Fitting a minibinder to a DUF1488 family protein

A tryptophan in a loop marks this site on the target, a DUF1488 family protein from Caballeronia. The binder is an 87-residue minibinder. All structures and binding outcomes here are computational estimates, and none has been measured.

Target sequence: MRLATYRLLTPASFDFSYATSPTLPIKVPVPEPQISADKSNLTFILPRRGEPVTCIVSRAALEAYFWLAPNADDARTLTVFRNGFGRILAVAERKLLAHPSTHLELSAPDFAKS

Starting binder: SKAEREFEEMARKARKADKKEQVKIIKKFVAKLQDNLEEKEFQRMLRLTLRLAKKLGLDKLIEDYAEAVNGNPDHYKIAKEVLAEPN

Predicted starting complex, target first:
């Protein structure tokens, strides 16, 4: 992903919120995810130089490791995702390094531990 | 306020519970706070709730919370500040 083009097009205040997160391993903007029709998962796209990676994170993982209330609505689910994206991205990148793919599923076991 | 009364009731339950149950009680309460409060009031009640966790010896829970919200500078900062406080 090329952050240079993004910086040229955005106001400094927007660059601040995206570029200053100390928890993101690279300067990756938080994607706009989609919640599935049955609410069981949330899908987002990780841009890549080649083909983008379609990522699916389970609601169960968000409840277990990201403090999402079981009955939380969509707005709350999106907020929880954004708040935790640094960790979600780190786990996704680790899994992709081990098993390169254009499709990635993140479930509760992927966030267990360390 | 209603949030403060609910906090006191939750705190009373947590003090009587073992560590495993304390974790469950506090996690559920934080999620409830976030669902029901505007951001400024949430931050105030979050700090109060995490301070309770600190006094109960639940530092690991606070660390887990900080990691879960590391994309929110304000919530992350609150968690790290509470961890740094003396017991």
């Amino acid at each position: 992903m090329r952050l240079a083009t993004y910086r040229l097009l955005t106001p400094a205040s927007f660059d601040f919120s995206y570029a200053t997160s100390p928890t993101l391993p690279i300067k990756v903007p938080v994607p706009e995810p989609q919640i599935s029709a049955d609410k069981s998962n949330l899908t987002f796209i990780l841009p890549r130089r080649g083909e983008p990676v379609t990522c699916i994170v389970s609601r169960a993982a968000l409840e277990a490791y990201f403090w999402l209330a079981p009955n939380a609505d969509d707005a709350r689910t999106l907020t929880v995702f954004r708040n935790g994206f640094g960790r979600i991205l780190a786990v996704a990148e680790r899994k992709l390094l081990a098993h390169p793919s254009t499709h990635l599923e993140l479930s509760a076991p992927d966030f267990a531990k360390s | 306020s209603k949030a403060e009364r609910e906090f006191e009731e939750m705190a009373r339950k947590a003090r009587k519970a073992d560590k495993k149950e304390q974790v469950k009680i506090i996690k559920k309460f934080v999620a409830k706070l976030q669902d029901n409060l505007e951001e400024k009031e949430f931050q105030r009640m979050l700090r109060l709730t995490l301070r309770l966790a600190k006094k109960l010896g639940l530092d690991k829970l606070i660390e887990d919370y900080a990691e879960a919200v590391n994309g929110n500078p304000d919530h992350y900062k609150i968690a790290k500040e509470v961890l740094a406080e003396p017991n």

That tryptophan is W67. The binder surrounds it with K27 and V30 from helix 2 and L61 and Y65 from helix 4, while binder residues 69 to 72 meet the target's helical N83. Edits always refer to the binder, and each design is compared with the parent sequence, the best one so far.

What follows from V to F at position 30, in helix 2, with H to A at position 75, in helix 5? A large predicted loss. F30 still packs on target W67, and position 75 gives up only a faint contact. However, binder K27 and Q34 lose their hydrogen bonds to target A64 and R76, despite new contacts around the binder's loop. The bulkier ring may displace helix 2.

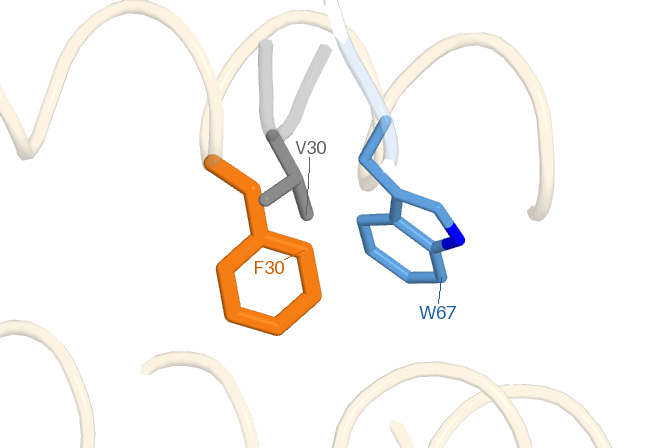
V to F at position 30 beside target W67, with the old side chain gray, the new one orange and target residues blue. In every panel, a dashed line is a polar contact in that particular model; the text counts only contacts that most of the models share.

How does A to Q at position 31, in helix 2, fare with Y to M at position 65? The calculation strongly disfavors the pair and finds no reliable pose. The parent's A31 rests on target A69 and its Y65 on target W67. Methionine may be a poor substitute for a flat ring, but the edits cannot be separated here.

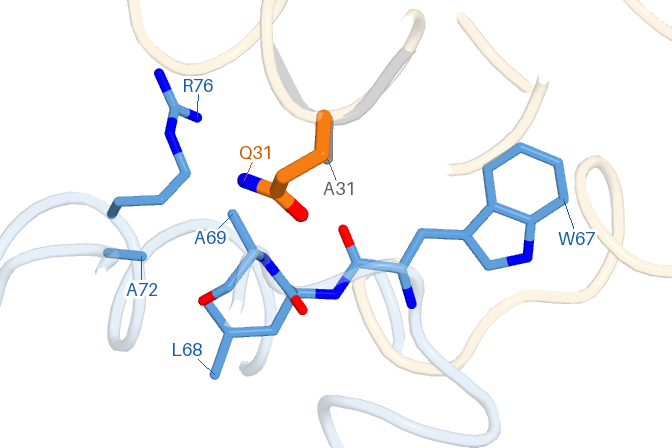
A to Q at position 31, overlaid on the parent's pose near target W67, A69 and R76.

What about L to K at position 61 and N to G at position 72, in the loop? The modelled interaction gets much weaker, and the binder's placement is uncertain. A charge replaces the leucine against target W67, while glycine removes the amide that hydrogen-bonds to target N83. Either could be costly.

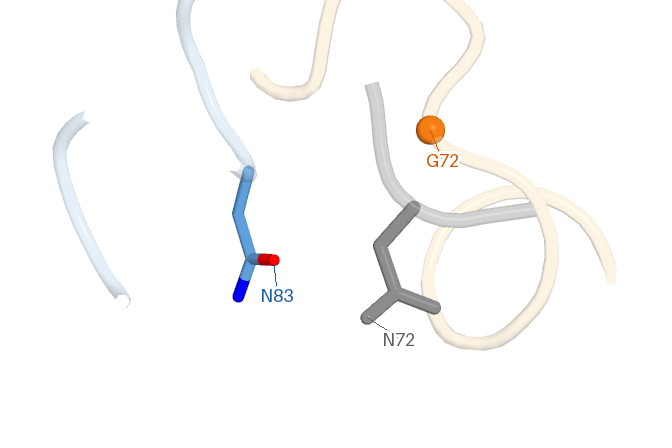
N to G at position 72, overlaid on the parent's pose beside target N83.

Suppose the edits are A to E at position 31 and Y to F at position 65? The design underperforms badly in silico. E31 still meets target A69, and F65 still meets target W67, so the contacts do not explain it. The added charge or the missing hydroxyl might matter.

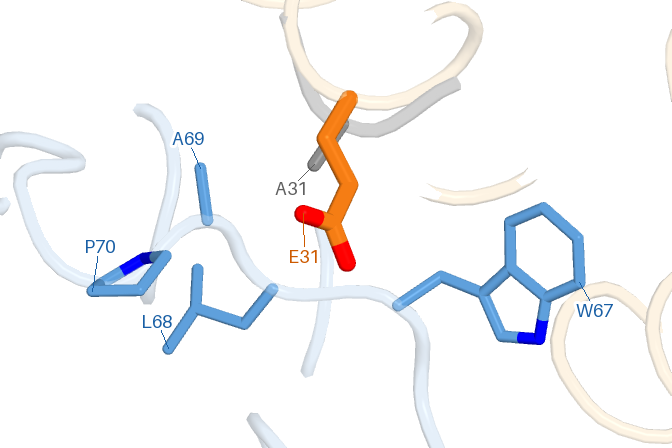
A to E at position 31 near target W67, L68 and A69.

What is the effect of Y to T at position 65 with G to E at position 71, in the loop? The predicted effect is strongly negative, with no dependable pose. Threonine offers target W67 far less surface. The parent's G71 forms a backbone hydrogen bond with target N83, possibly in a conformation that suits only glycine.

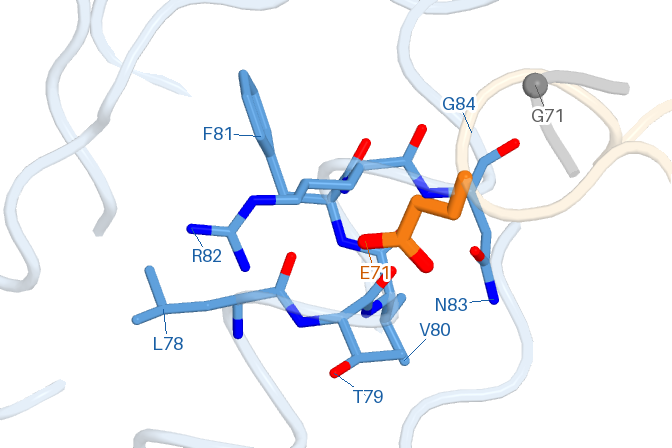
G to E at position 71, overlaid on the parent's pose near target R82, N83 and G84.

How do K to R at position 27 and E to V at position 67, in helix 4, compare? They give a predicted loss. R27 keeps lysine's hydrogen bond to the target's A64 backbone and its packing on W67. V67 packs on target R87, which glutamate only grazed, but cannot complement its charge. Binder N72 also loses its hydrogen bond to target N83, which may contribute.

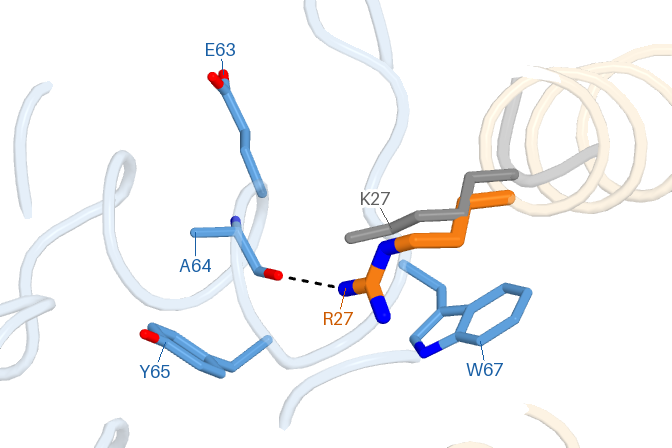
K to R at position 27 near target A64 and W67.

What comes of D to Q at position 35, in helix 2, and N to D at position 70, in the loop? A predicted gain, making this the parent sequence. Position 35 trades a salt bridge with target R76 for a hydrogen bond to target N71. D70 leaves target T23, keeps its backbone bond with N83, and adds hydrogen bonds to the target backbone at G86 and R87. A carboxylate is a good acceptor for backbone NH groups, a plausible source of the gain, though neither edit is isolated.

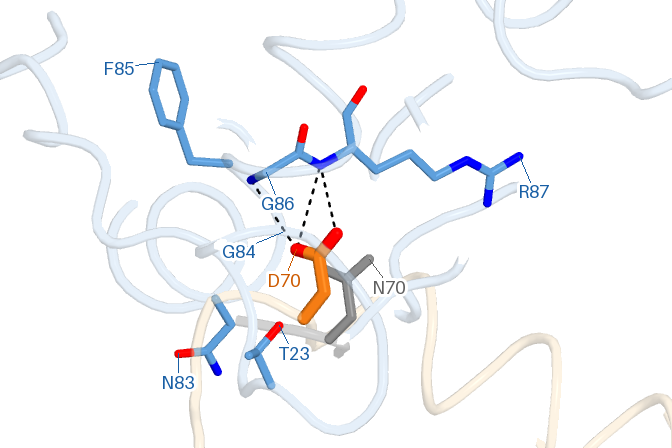
N to D at position 70 near target T23, N83, G86 and R87.

What happens with A to M at position 68, in helix 4, and N to S at position 72? The pair is heavily disfavored by the calculation, which settles on no clear pose. Methionine may not fit where alanine lies against target F66, and serine may be too short to reach target N83.

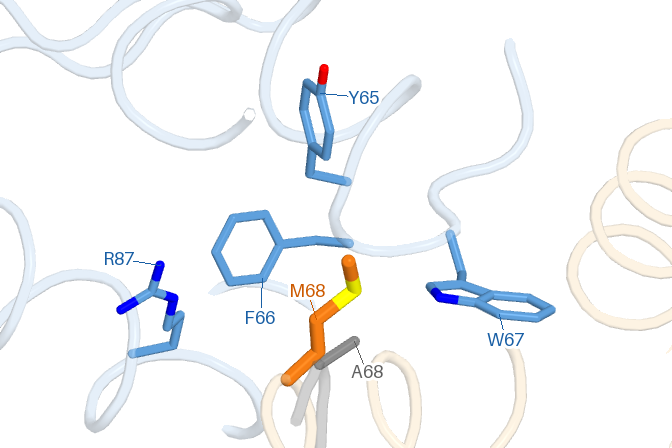
A to M at position 68 near target F66, W67 and R87.

And A to Q at position 31, now with K to I at position 80, in helix 5? This design outperforms in silico, and both edits are carried forward. Q31 keeps the contact with target A69, packs on W67 and hydrogen-bonds to its backbone. Position 80 has no lasting target contact either way, so glutamine is the likelier contributor. That casts suspicion on M65 in the earlier pairing, although the parent has since changed.

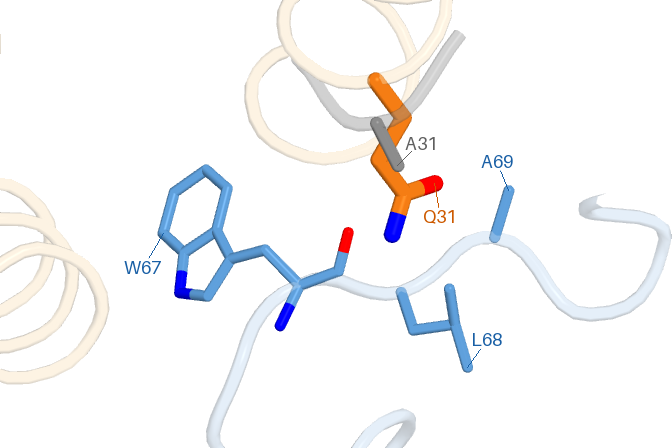
A to Q at position 31 beside target W67, L68 and A69.

Where do Q to R at position 31 and A to T at position 68 lead? To a large predicted loss and an unresolved pose. Arginine may not reproduce glutamine's fit along the target's W67 backbone, and branched threonine may crowd target F66 and W67, on which alanine now packs.

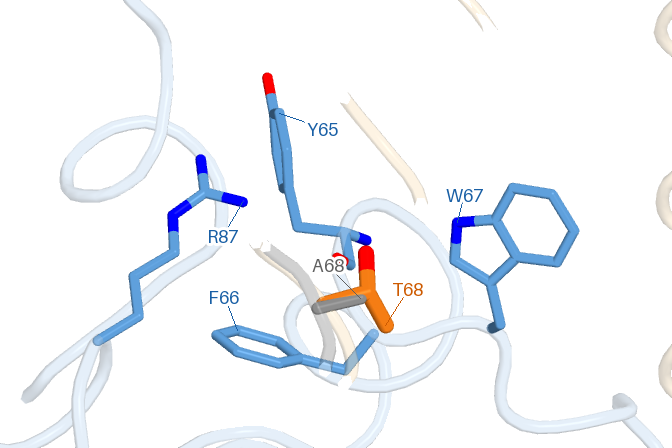
A to T at position 68, overlaid on the parent's pose near target F66 and W67.

What of Q to A at position 34, in helix 2, with H to L at position 75 and A to E at position 84, both in helix 5? The modelled interaction gets stronger, and all three edits enter the parent sequence. Position 34 exchanges packing on target R76 for a hydrogen bond through its own backbone. Position 75 still only brushes target N83, and position 84 stays clear of the target. The binder shifts and its A68 gains a backbone bond with target G84, so better seating may explain the result.

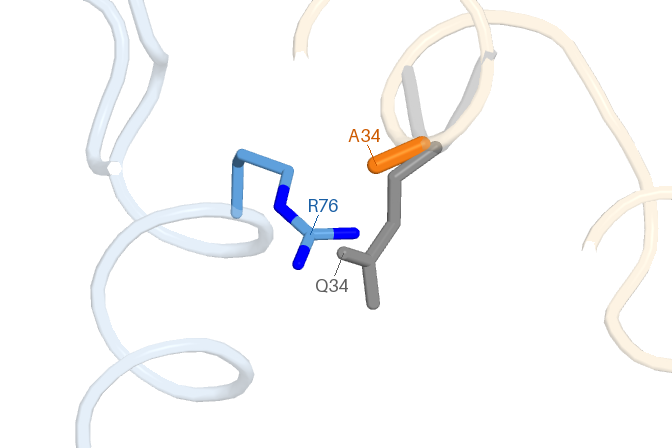
Q to A at position 34 beside target R76, with the old binder overlaid on the new pose.

How does a design fare with E to M at position 67, D to L at position 70 and P to S at position 73, in helix 5? The predicted effect is negative. In a shifted pose, M67 packs on target P11 and R87 but gives up a salt bridge with R87. L70 loses aspartate's hydrogen bonds to the target's G86 and R87 backbone, while position 73 makes no stable contact. Nonpolar packing seems a poor exchange at this polar patch.

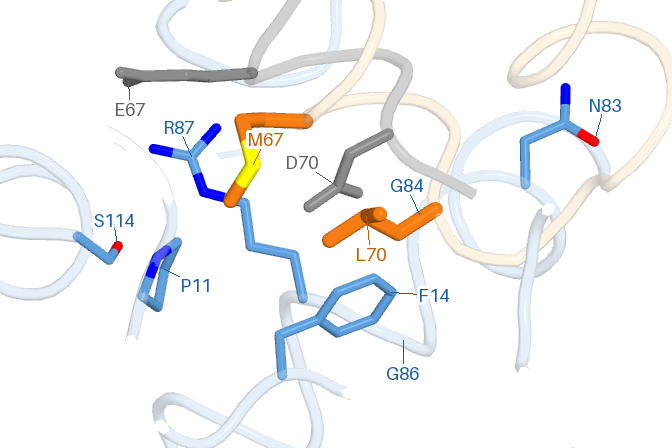
D to L at position 70 and E to M at position 67 near target P11, G86 and R87.

What do Q to M at position 35 and P to L at position 73 do? The prediction is essentially unchanged, so the parent stays. M35 packs on target A69, A72 and R76, which glutamine now only skims, and position 73 remains off the interface. More contact need not mean better predicted binding.

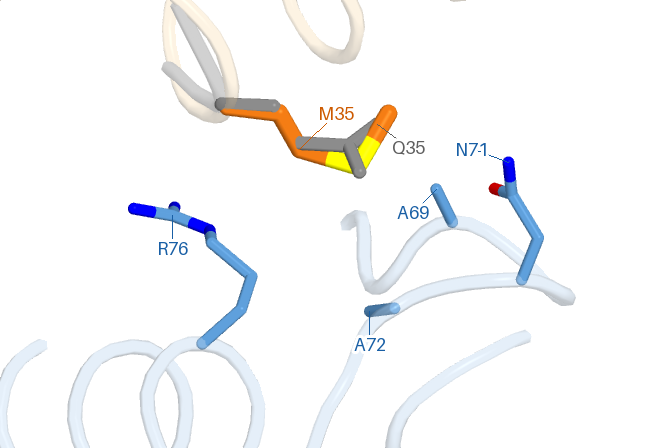
Q to M at position 35 near target A69, A72 and R76.

What results from Q to H at position 35, E to M at position 63, in helix 4, and G to P at position 71? A large predicted loss. Positions 35 and 63 have only marginal contacts to lose. Proline lacks a backbone NH, and position 71 loses its bond with target N83. As the pose shifts, binder A68 loses its bond to target G84, and D70 those to N83 and G86. Proline is the likeliest cause.

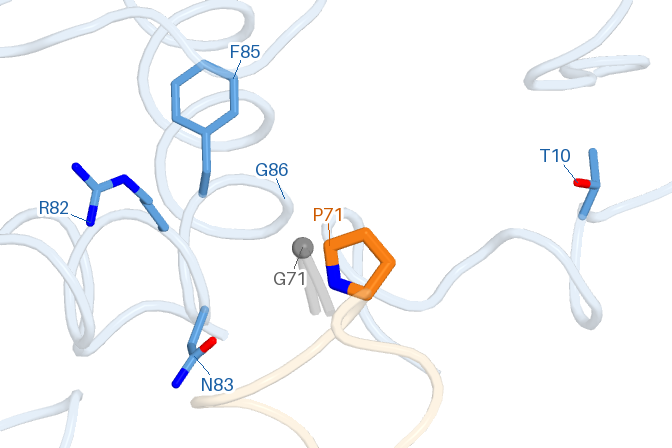
G to P at position 71 near target R82, N83 and G86.

How about E to Y at position 67 and A to V at position 68? The modelled interaction weakens sharply. Y67 replaces the salt bridge to target R87 with packing. V68 still touches target F66 but loses W67 and the G84 bond. The binder moves, and its Q31 and D70 lose bonds to target W67 and N83, as though valine wedges the surfaces apart.

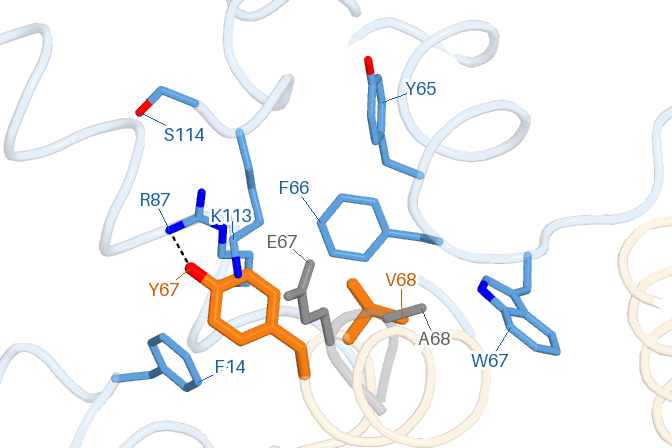
A to V at position 68 and E to Y at position 67 near target F66, W67 and R87.

What follows from D to E at position 64, in helix 4, A to N at position 68 and D to S at position 70? The design falls far behind in silico, and its pose shifts. E64 gains a hydrogen bond to target W67. N68 bonds to target R87 and the target's Y65 backbone but stops packing on W67. S70 loses the bonds to target G86 and R87. The new bonds apparently do not repay what is lost.

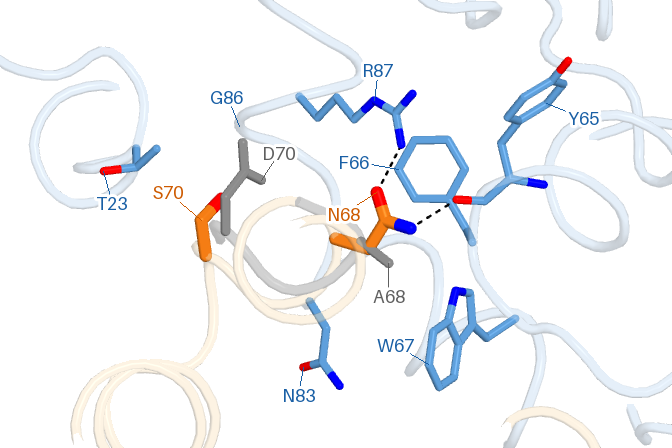
D to S at position 70 and A to N at position 68 near target Y65, G86 and R87.

What is the effect of K to H at position 27 with L to F at position 83, in helix 5? It is strongly negative in the prediction, and the binder adopts a different pose. Lysine's long chain lies on target W67, whereas histidine makes no steady contact. Position 83 is off the interface, though a larger ring could disturb the binder's fold.

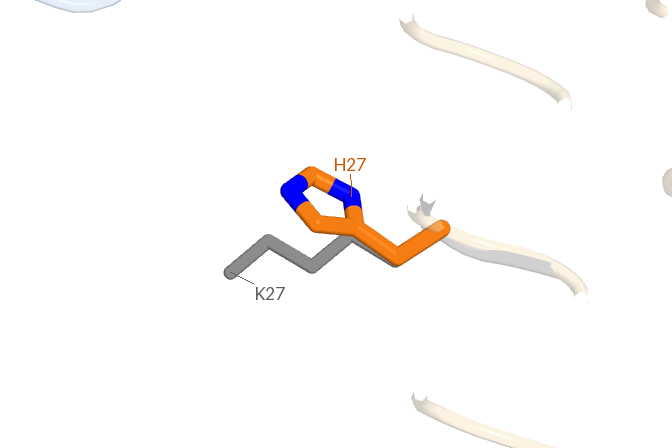
K to H at position 27, with the old binder overlaid on the new pose and no target residue near enough to draw.

How do Q to L at position 31 and E to Q at position 67 fare? The calculation shows about no change, and the parent is kept. The pose shifts, and L31 packs on target W67 and A69 without a hydrogen bond, while Q67 loses the salt bridge to target R87. Neither polar contact appears essential, although the edits could offset each other.

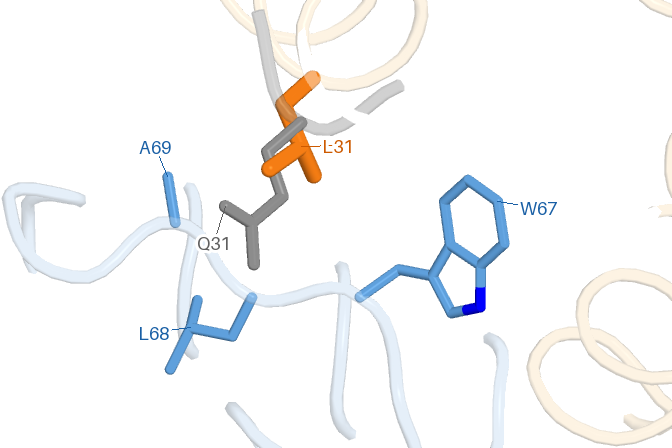
Q to L at position 31 beside target W67, L68 and A69.

What about Y to R at position 65 and L to I at position 75? The calculation strongly disfavors them and cannot place the binder reliably. Position 75 barely reaches target N83, so replacing the aromatic ring against target W67 with a charged chain is the more probable cause.

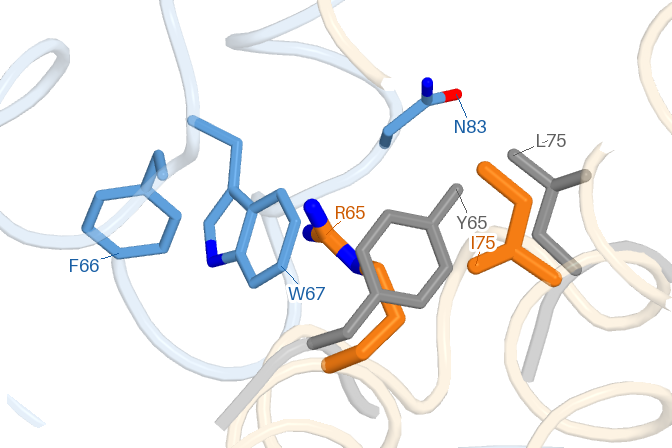
Y to R at position 65 and L to I at position 75, overlaid on the parent's pose near target F66, W67 and N83.

The best design overall carries Q31, A34, Q35, D70, L75, I80 and E84. It far outperforms the starting binder in silico, and its interface is predicted with confidence.

Final binder: SKAEREFEEMARKARKADKKEQVKIIKKFVQKLAQNLEEKEFQRMLRLTLRLAKKLGLDKLIEDYAEAVDGNPDLYKIAIEVLEEPN

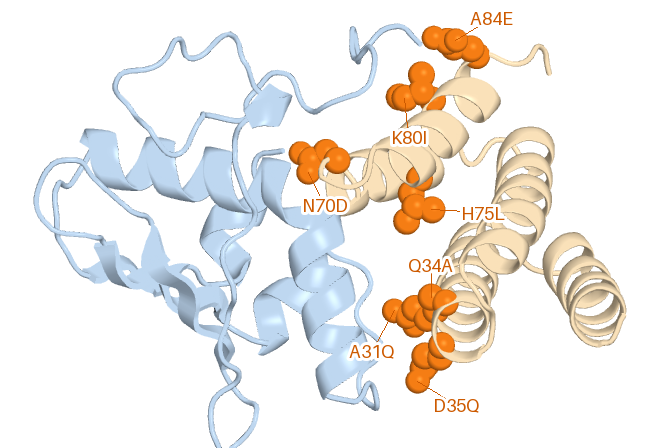
The final complex, with the target pale blue, the binder pale orange and side chains that differ from the start as orange spheres.

The predictions favor a binder that grips two neighboring patches, though combined edits make each assignment an inference. Around target W67, they favor binder K27, a modest V30, nonpolar L61 and tyrosine at 65, where even the design with phenylalanine loses. Position 31 suits a neutral side chain, glutamine or leucine, that reaches target W67 and A69, and designs with a charge there lose. Position 68 is best left as alanine against target F66 and W67, since every larger residue tried comes with a large predicted loss.

Along target N83 to R87, the predictions favor backbone hydrogen bonding supported by binder D70, G71 and N72. Position 67 suits glutamate or glutamine near target R87, while alanine serves at 34 and either glutamine or methionine at 35. The changes to avoid are added bulk at 30, 68 or 71, loss of the tyrosine at 65, and removal of the polar groups at 70 and 72.